Student: The target is a bacterial DUF1844 domain-containing protein: MEITRSTQLFLSLINSFQMQTMMQLGKLKNPFTDESERDLNAAQVSIDILDMLKEKTANNLNDDEGRFLNQVISDLKLNYVEEKNKDSKAESNGSPEKPEEDTNPEEQTNDDKPEGE

The starting design is a 77-residue minibinder: SEEDWTINQLEMKLATMSFMFIFFGGMLPDLIEELRNSTDPEEREKLERYIRRGKRFLRREARRYERLYRILQRKKA

Folding the sequences together gives this model.
């Protein structure tokens, strides 16, 4: 099925924002510096722009466009949280705080207690 | 090979490259202005490296864009 020019441009625009945000998250190298450098404030602004596009285009996207936009926003937000957690972990690295329980071990370990970790 | 790409693949790639040029093309003037305002020799040398690397990258991508555009025009003729 032929994709319209409008859909081609929309998908390409969202993809370019994804690439830009991944560089700001440090997940892709910047070709000017050959380094992965993070700018989490800029990454948040880029994600806010995508959220704004979602709002402004509400009820005007076909299913493929809407699914892709939602997938990209969700993926970038997850990556953003991961990078923020690395900063929190690096900051608490010098704390001799006891390791808390693994608050998400869902498991059934067995039995019962999470001793294994 | 790029010669085997479909018209749709070429159009999508060229669109993606156009957005890339907007993003990276804006970085170069910012670096040049930062260099113009910098007085620290080590910082100036770093900015000059970034500017040279950025110019080389953009030239290489512009040559690729031109090549893909010519392939597309031949396929649409």
């Amino acid at each position: 099925m032929e994709i319209t020019r409008s859909t081609q441009l929309f998908l390409s625009l969202i993809n370019s924002f994804q690439m830009q945000t991944m560089m700001q998250l440090g997940k892709l190298k910047n070709p000017f510096t050959d380094e992965s450098e993070r700018d989490l404030n800029a990454a948040q602004v880029s994600i806010d722009i995508l959220d704004m596009l979602k709002e402004k285009t509400a009820n005007n996207l076909n299913d493929d466009e809407g699914r892709f936009l939602n997938q990209v926003i969700s993926d970038l937000k997850l990556n953003y949280v991961e990078e923020k957690n690395k900063d929190s972990k690096a900051e608490s690295n010098g704390s001799p705080e006891k390791p808390e329980e693994d608050t998400n071990p869902e498991e059934q370990t067995n039995d019962d207690k999470p001793e294994g970790e | 090979s790029e010669e085997d790409w479909t018209i749709n693949q070429l159009e999508m790639k060229l669109a993606t490259m156009s957005f890339m040029f907007i993003f990276f093309g804006g970085m170069l003037p910012d670096l040049i202005e930062e260099l113009r305002n910098s007085t620290d020799p080590e910082e100036r040398e770093k900015l000059e490296r970034y500017i040279r690397r950025g110019k080389r990258f953009l030239r290489r991508e512009a040559r690729r864009y031109e090549r893909l555009y010519r392939i597309l025009q031949r396929k649409k003729a």

How does it sit on the target?

Tutor: Its first helix runs along a target helix, from target Gln8 to Met23, and both binder helices meet a target loop spanning Pro31 to Asp34. All structures and binding effects here come from computation, not measurement. Each mutant is built on and compared with the template, the best design so far.

Student: The first mutant has M12H, A15M, F24I and G54Y. Binder Met12 touches target Gln8, and binder Phe24 rests against target Met23, Pro31 and Phe32. Binder Ala15 grazes target Leu9 and Ser12, and binder Gly54 grazes target Phe32.

Tutor: It is far inferior by the score, with no reliable placement on the target. Enlarging two small residues may crowd the interface, though losing the aromatic ring could also matter.

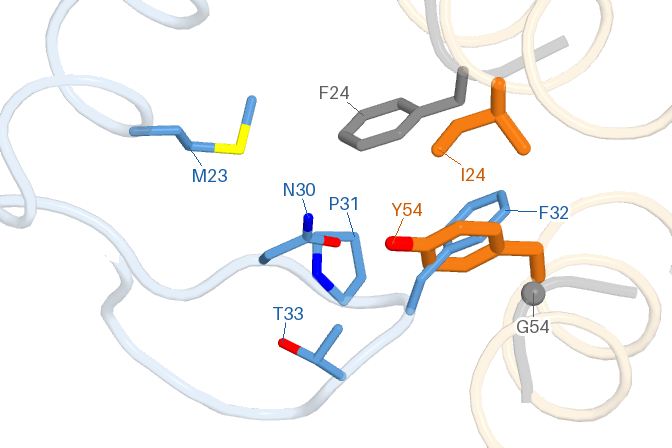
F24I and G54Y overlaid on the template's pose near target Met23, Pro31 and Phe32, with old side chains gray, new ones orange and target residues blue. Here and below, any dashes link polar atoms that lie close in one sampled model; some don't hold up in repeat predictions, and the text doesn't count them.

Student: What about A15L, beside target Leu9 and Ser12, with K46R, where the lysine has no lasting contact?

Tutor: The pair is predicted to diminish binding. Binder Leu15 reaches target Gln8 and Leu9, but the binder shifts, perhaps to make room. Its Arg46 stays uninvolved.

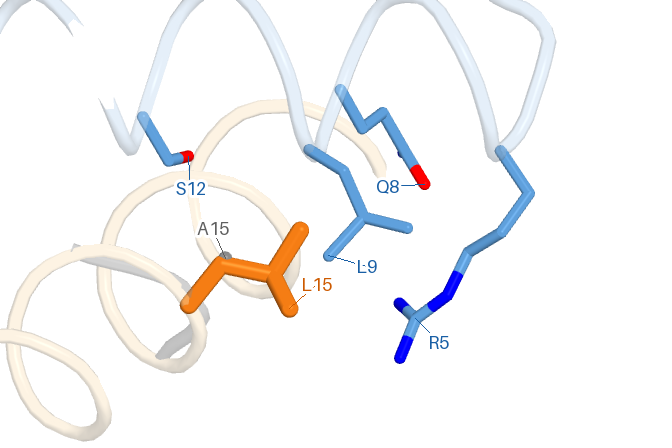
A15L near target Gln8, Leu9 and Ser12, with the old binder overlaid on the new pose.

Student: And R53Y with L58I? Binder Arg53 lies along the target loop, and binder Leu58 touches target Phe32.

Tutor: They are predicted to diminish binding greatly, and no dependable pose emerges. A rigid ring and a beta-branched side chain may fit the loop poorly, but their effects cannot be separated.

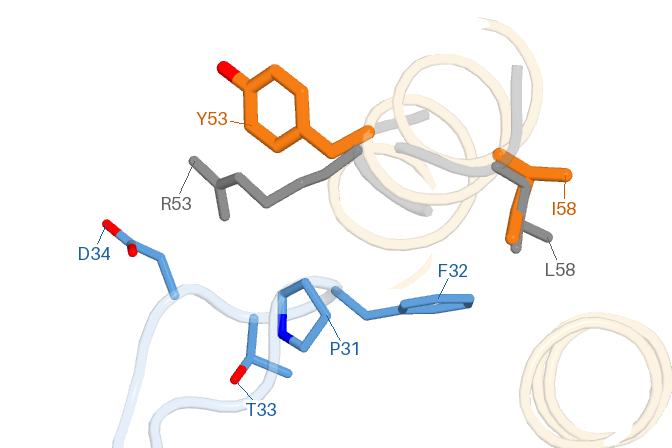
R53Y and L58I overlaid on the template's pose beside target Pro31 to Asp34.

Student: Next come E11H and P29G. Binder Glu11 hydrogen-bonds to target Gln8, while binder Pro29 has no regular partner.

Tutor: This mutant is predicted to boost binding greatly and becomes the template. The pose shifts: binder His11 lies against target Gln8, binder Met20 gains target Met19, and binder Leu58 leaves target Phe32. Binder Gly29 makes no lasting contact, but removing a proline may relieve strain in the helix. Either replacement could be responsible.

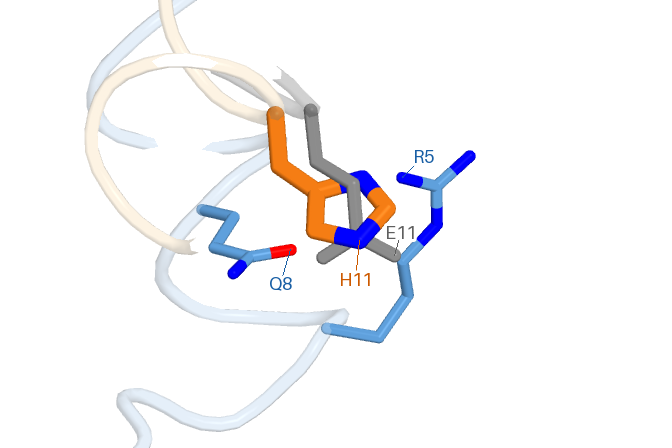
E11H beside target Arg5 and Gln8.

Student: How about F24T, L31K, Y50F and R60Q? Binder Phe24 and Leu31 both touch target Phe32, binder Tyr50 touches target Thr33, and binder Arg60 is free.

Tutor: By the score it is far inferior, and its placement is uncertain. Polar side chains probably spoil the hydrophobic cover around target Phe32.

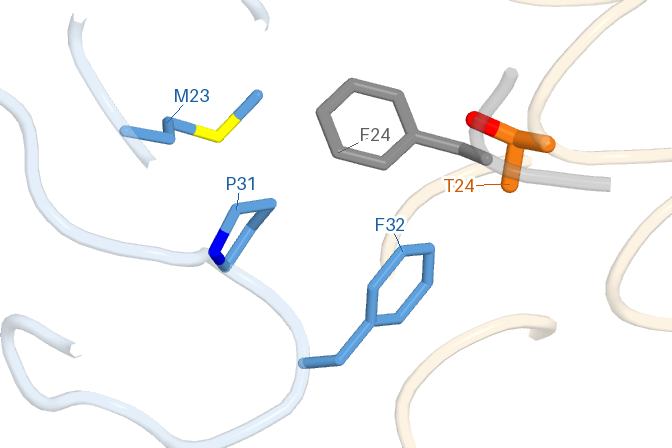
F24T beside target Met23, Pro31 and Phe32.

Student: Then A15E and L28G? The alanine is near target Leu9 and Ser12, and the leucine presses on target Phe32.

Tutor: These are predicted to diminish binding sharply. Binder Glu15 finds no partner, binder Gly28 hardly reaches target Phe32, and the binder moves, losing its hold on target Gln8. A charge may be unwelcome beside target Leu9, and glycine gives up both packing and helix stability.

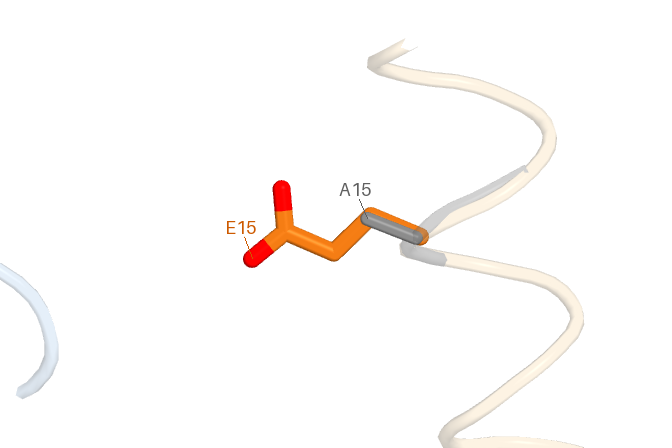
A15E, with the old binder overlaid on the new pose.

Student: Suppose that alanine takes A15V, while H11K replaces the histidine against target Gln8.

Tutor: That is far inferior by the score. Binder Val15 contacts target Leu9 and Ser12, but binder Lys11 only brushes target Gln8, which loses its hydrogen bond to binder Asn8. Flexible lysine may be a poor substitute for the flat ring, or valine may be too bulky.

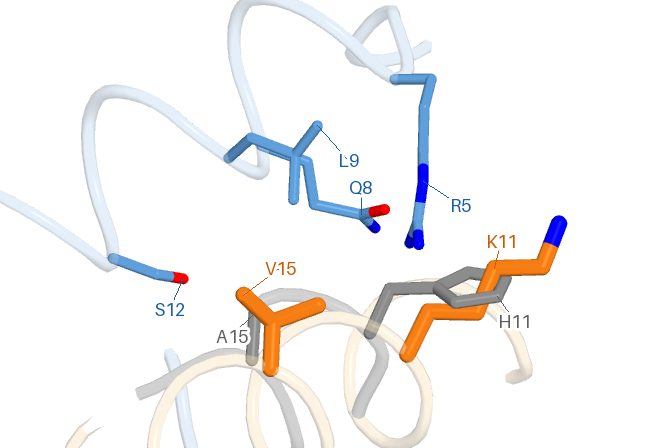
A15V and H11K near target Gln8, Leu9 and Ser12.

Student: What do L28F and F57L do? The old leucine touches target Phe32, and the old phenylalanine target Pro31.

Tutor: They are predicted to diminish binding greatly. Both contacts survive, and binder Leu57 also reaches target Phe32, although binder Phe19 loses target Ser16. The contacts do not readily explain so large a drop.

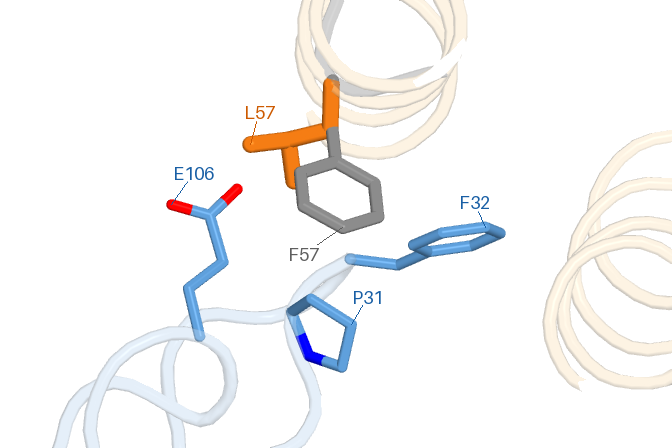
F57L near target Pro31 and Phe32, with the old binder overlaid on the new pose.

Student: Consider K13A, M27Q, Y50E and E66R. Binder Met27 touches target Asn30 and Phe32, binder Tyr50 touches target Thr33, and the other two lack stable contacts.

Tutor: The mutant is inferior by the score. Binder Gln27 keeps target Phe32 and hydrogen-bonds to target Asn30. Binder Glu50 still meets target Thr33 but sits near target Glu37, so repulsion may outweigh the new bond.

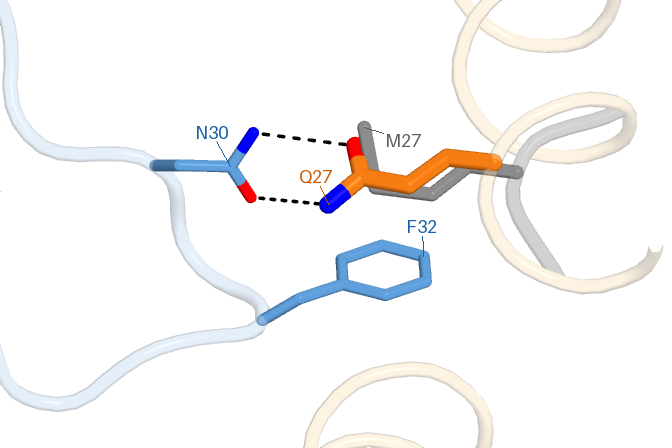
M27Q beside target Asn30 and Phe32.

Student: And M12I, E45A, F57Y and R60E? Binder Met12 contacts target Gln8 and Ser12, binder Phe57 touches target Pro31, and the others are free.

Tutor: Together they are predicted to boost binding, giving a new template. Binder Ile12 nestles against target Ile3 and Leu11, keeping its backbone hydrogen bond to target Ser12, and binder Tyr57 stays on target Pro31. Binder Asn8 switches its hydrogen bond from target Gln8 to the backbone of target Ile3, and binder Thr16 gains one to target Asn15. The new hydrophobic cluster plausibly helps, though no replacement is tested alone.

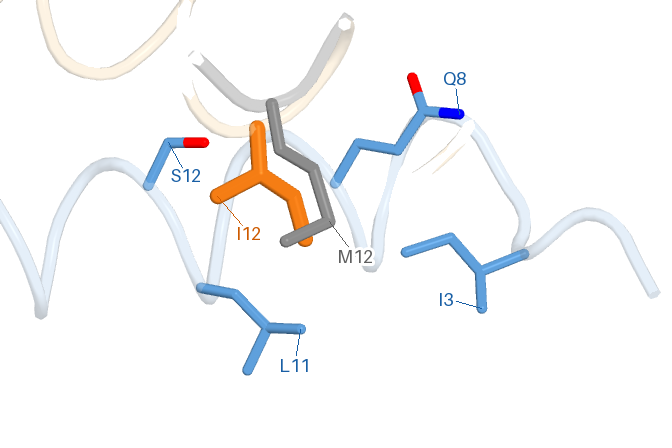
M12I among target Ile3, Gln8, Leu11 and Ser12.

Student: What of F19M with R53L? Binder Phe19 covers target Ser12, Leu13 and Ser16. Binder Arg53 now touches target Phe32 and forms a salt bridge with target Asp34.

Tutor: The score rates it far inferior, and no trustworthy pose results. Leucine cannot pair with the aspartate, and methionine lacks the ring's broad face, so either loss may contribute.

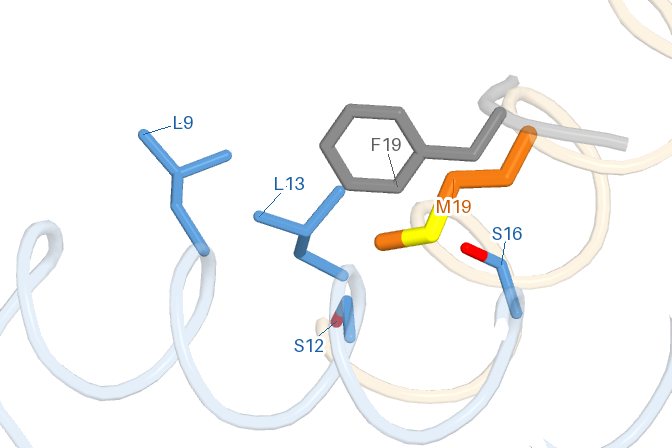
F19M overlaid on the template's pose near target Ser12, Leu13 and Ser16.

Student: Take I7K, N8K, T16Y and F19T. Binder Ile7 and Asn8 hold the target's first three residues, binder Thr16 meets target Asn15 and Ser16, and binder Phe19 lies on the same helix.

Tutor: This set is predicted to diminish binding greatly. Neither lysine engages the target, binder Tyr16 touches target Asn15 without the hydrogen bond, and binder Thr19 scarcely reaches target Leu13 and Ser16. The grip seems to loosen all along this stretch.

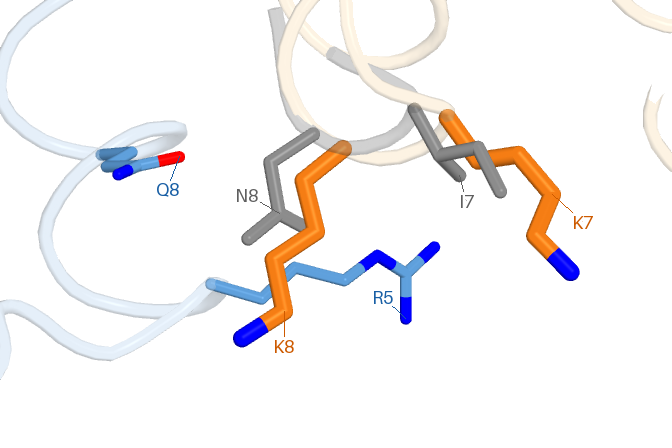
N8K and I7K near target Arg5 and Gln8, with the old binder overlaid on the new pose.

Student: How do M20S and Y50F fare? The methionine spans target Ser16, Met19 and Gln20, and the tyrosine touches target Thr33.

Tutor: The mutant is inferior by the score. Binder Phe50 keeps target Thr33, whereas binder Ser20 only grazes target Met19. Serine is probably too short, although the missing tyrosine hydroxyl may also count.

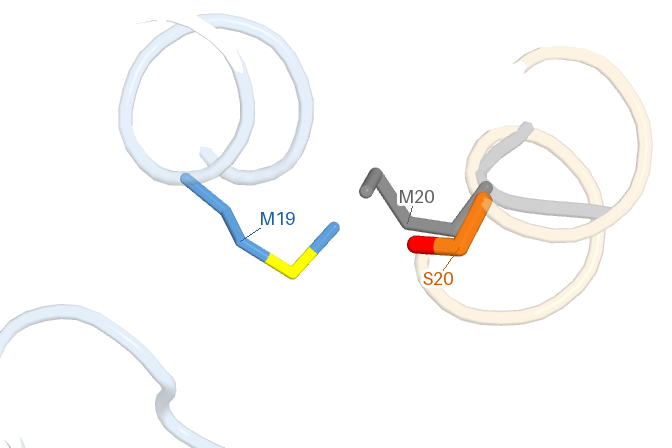
M20S near target Met19, with the old binder overlaid on the new pose.

Student: And F24T with Y57F? Binder Phe24 bridges target Met23, Pro31 and Phe32, and binder Tyr57 rests on target Pro31.

Tutor: They are predicted to diminish binding steeply. Binder Phe57 touches target Pro31 and Phe32, but binder Thr24 merely skims the latter. Earlier templates carry Phe57, so losing the ring at 24 is the likelier cause.

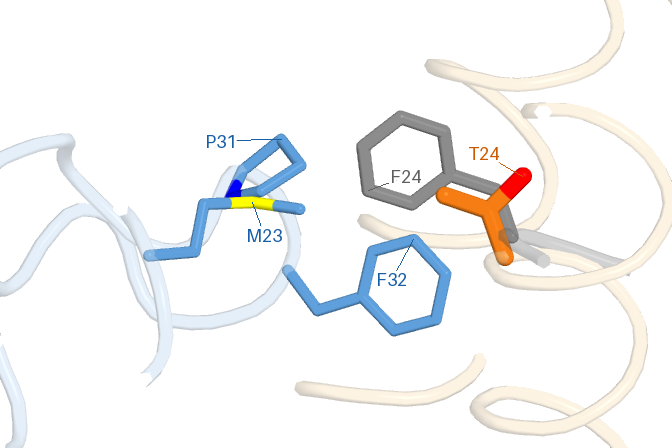
F24T near target Met23, Pro31 and Phe32.

Student: What about T16L, F19Q, Y50F and R53K? The first two old residues lie on the target helix around Ser16, and the others meet target Thr33 and Asp34.

Tutor: It is far inferior by the score, with no settled pose. Leucine cannot keep the side-chain hydrogen bond to target Asn15, and glutamine removes an aromatic surface, but the blame cannot be apportioned.

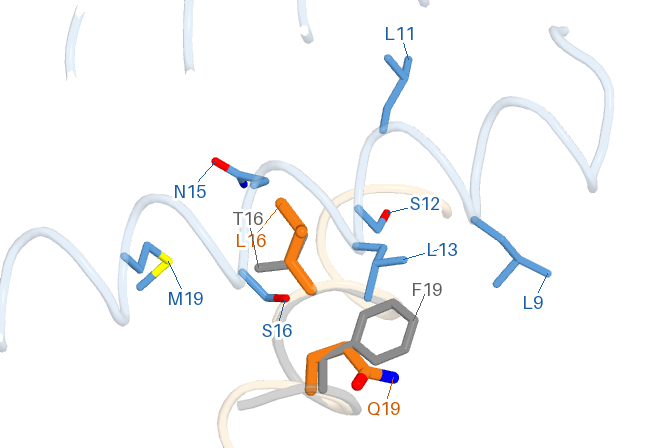
F19Q and T16L overlaid on the template's pose near target Ser12, Leu13, Asn15 and Ser16.

Student: And F23H with Y57R? Binder Phe23 sits against target Gln20 and Met23, and binder Tyr57 against target Pro31.

Tutor: The pair is predicted to diminish binding greatly, leaving the pose unresolved. More polar side chains presumably suit the target's methionine and proline less well.

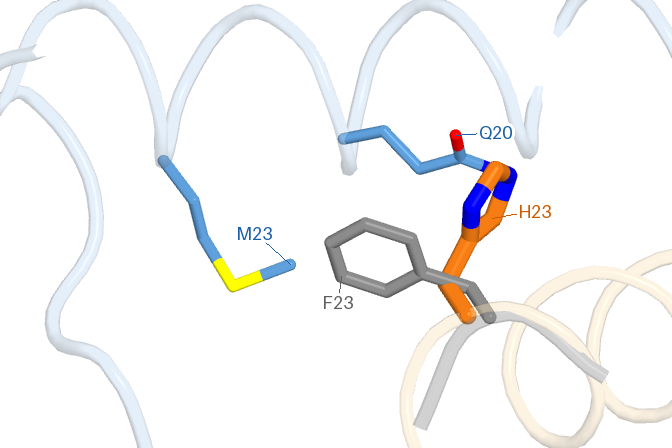
F23H overlaid on the template's pose near target Gln20 and Met23.

Student: Which design is best overall?

Tutor: The one carrying E11H, M12I, P29G, E45A, F57Y and R60E. It is far superior to the start by the score, with a confidently predicted interface.

Its sequence is: SEEDWTINQLHIKLATMSFMFIFFGGMLGDLIEELRNSTDPEERAKLERYIRRGKRYLREEARRYERLYRILQRKKA

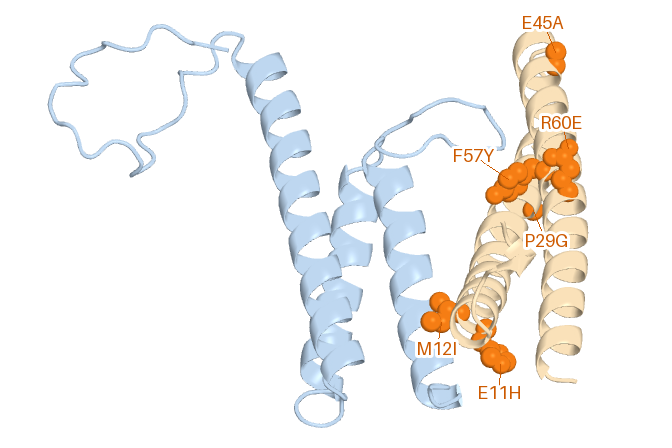
The final complex, with the target pale blue, the binder pale orange and side chains that differ from the start as orange spheres.

Student: So what does this target want from a binder?

Tutor: The replacements come in groups, so single positions are judged by inference. The predictions favor phenylalanines at binder positions 19, 23 and 24, with methionine at 20, along the target helix. Binder Phe24, Met27, Leu28 and Leu31 give target Phe32 a hydrophobic surround, an aromatic ring at binder 57 covers target Pro31, and binder Arg53 pairs with target Asp34. Toward the target's N-terminus, they favor binder His11 and Ile12 for packing, and binder Asn8 and Thr16 for hydrogen bonds.

They disfavor shrinking the binder's hydrophobic face or making it polar, enlarging its Ala15, and placing an acid at its position 50, near target Glu37. Proline at binder 29 may also be worth avoiding.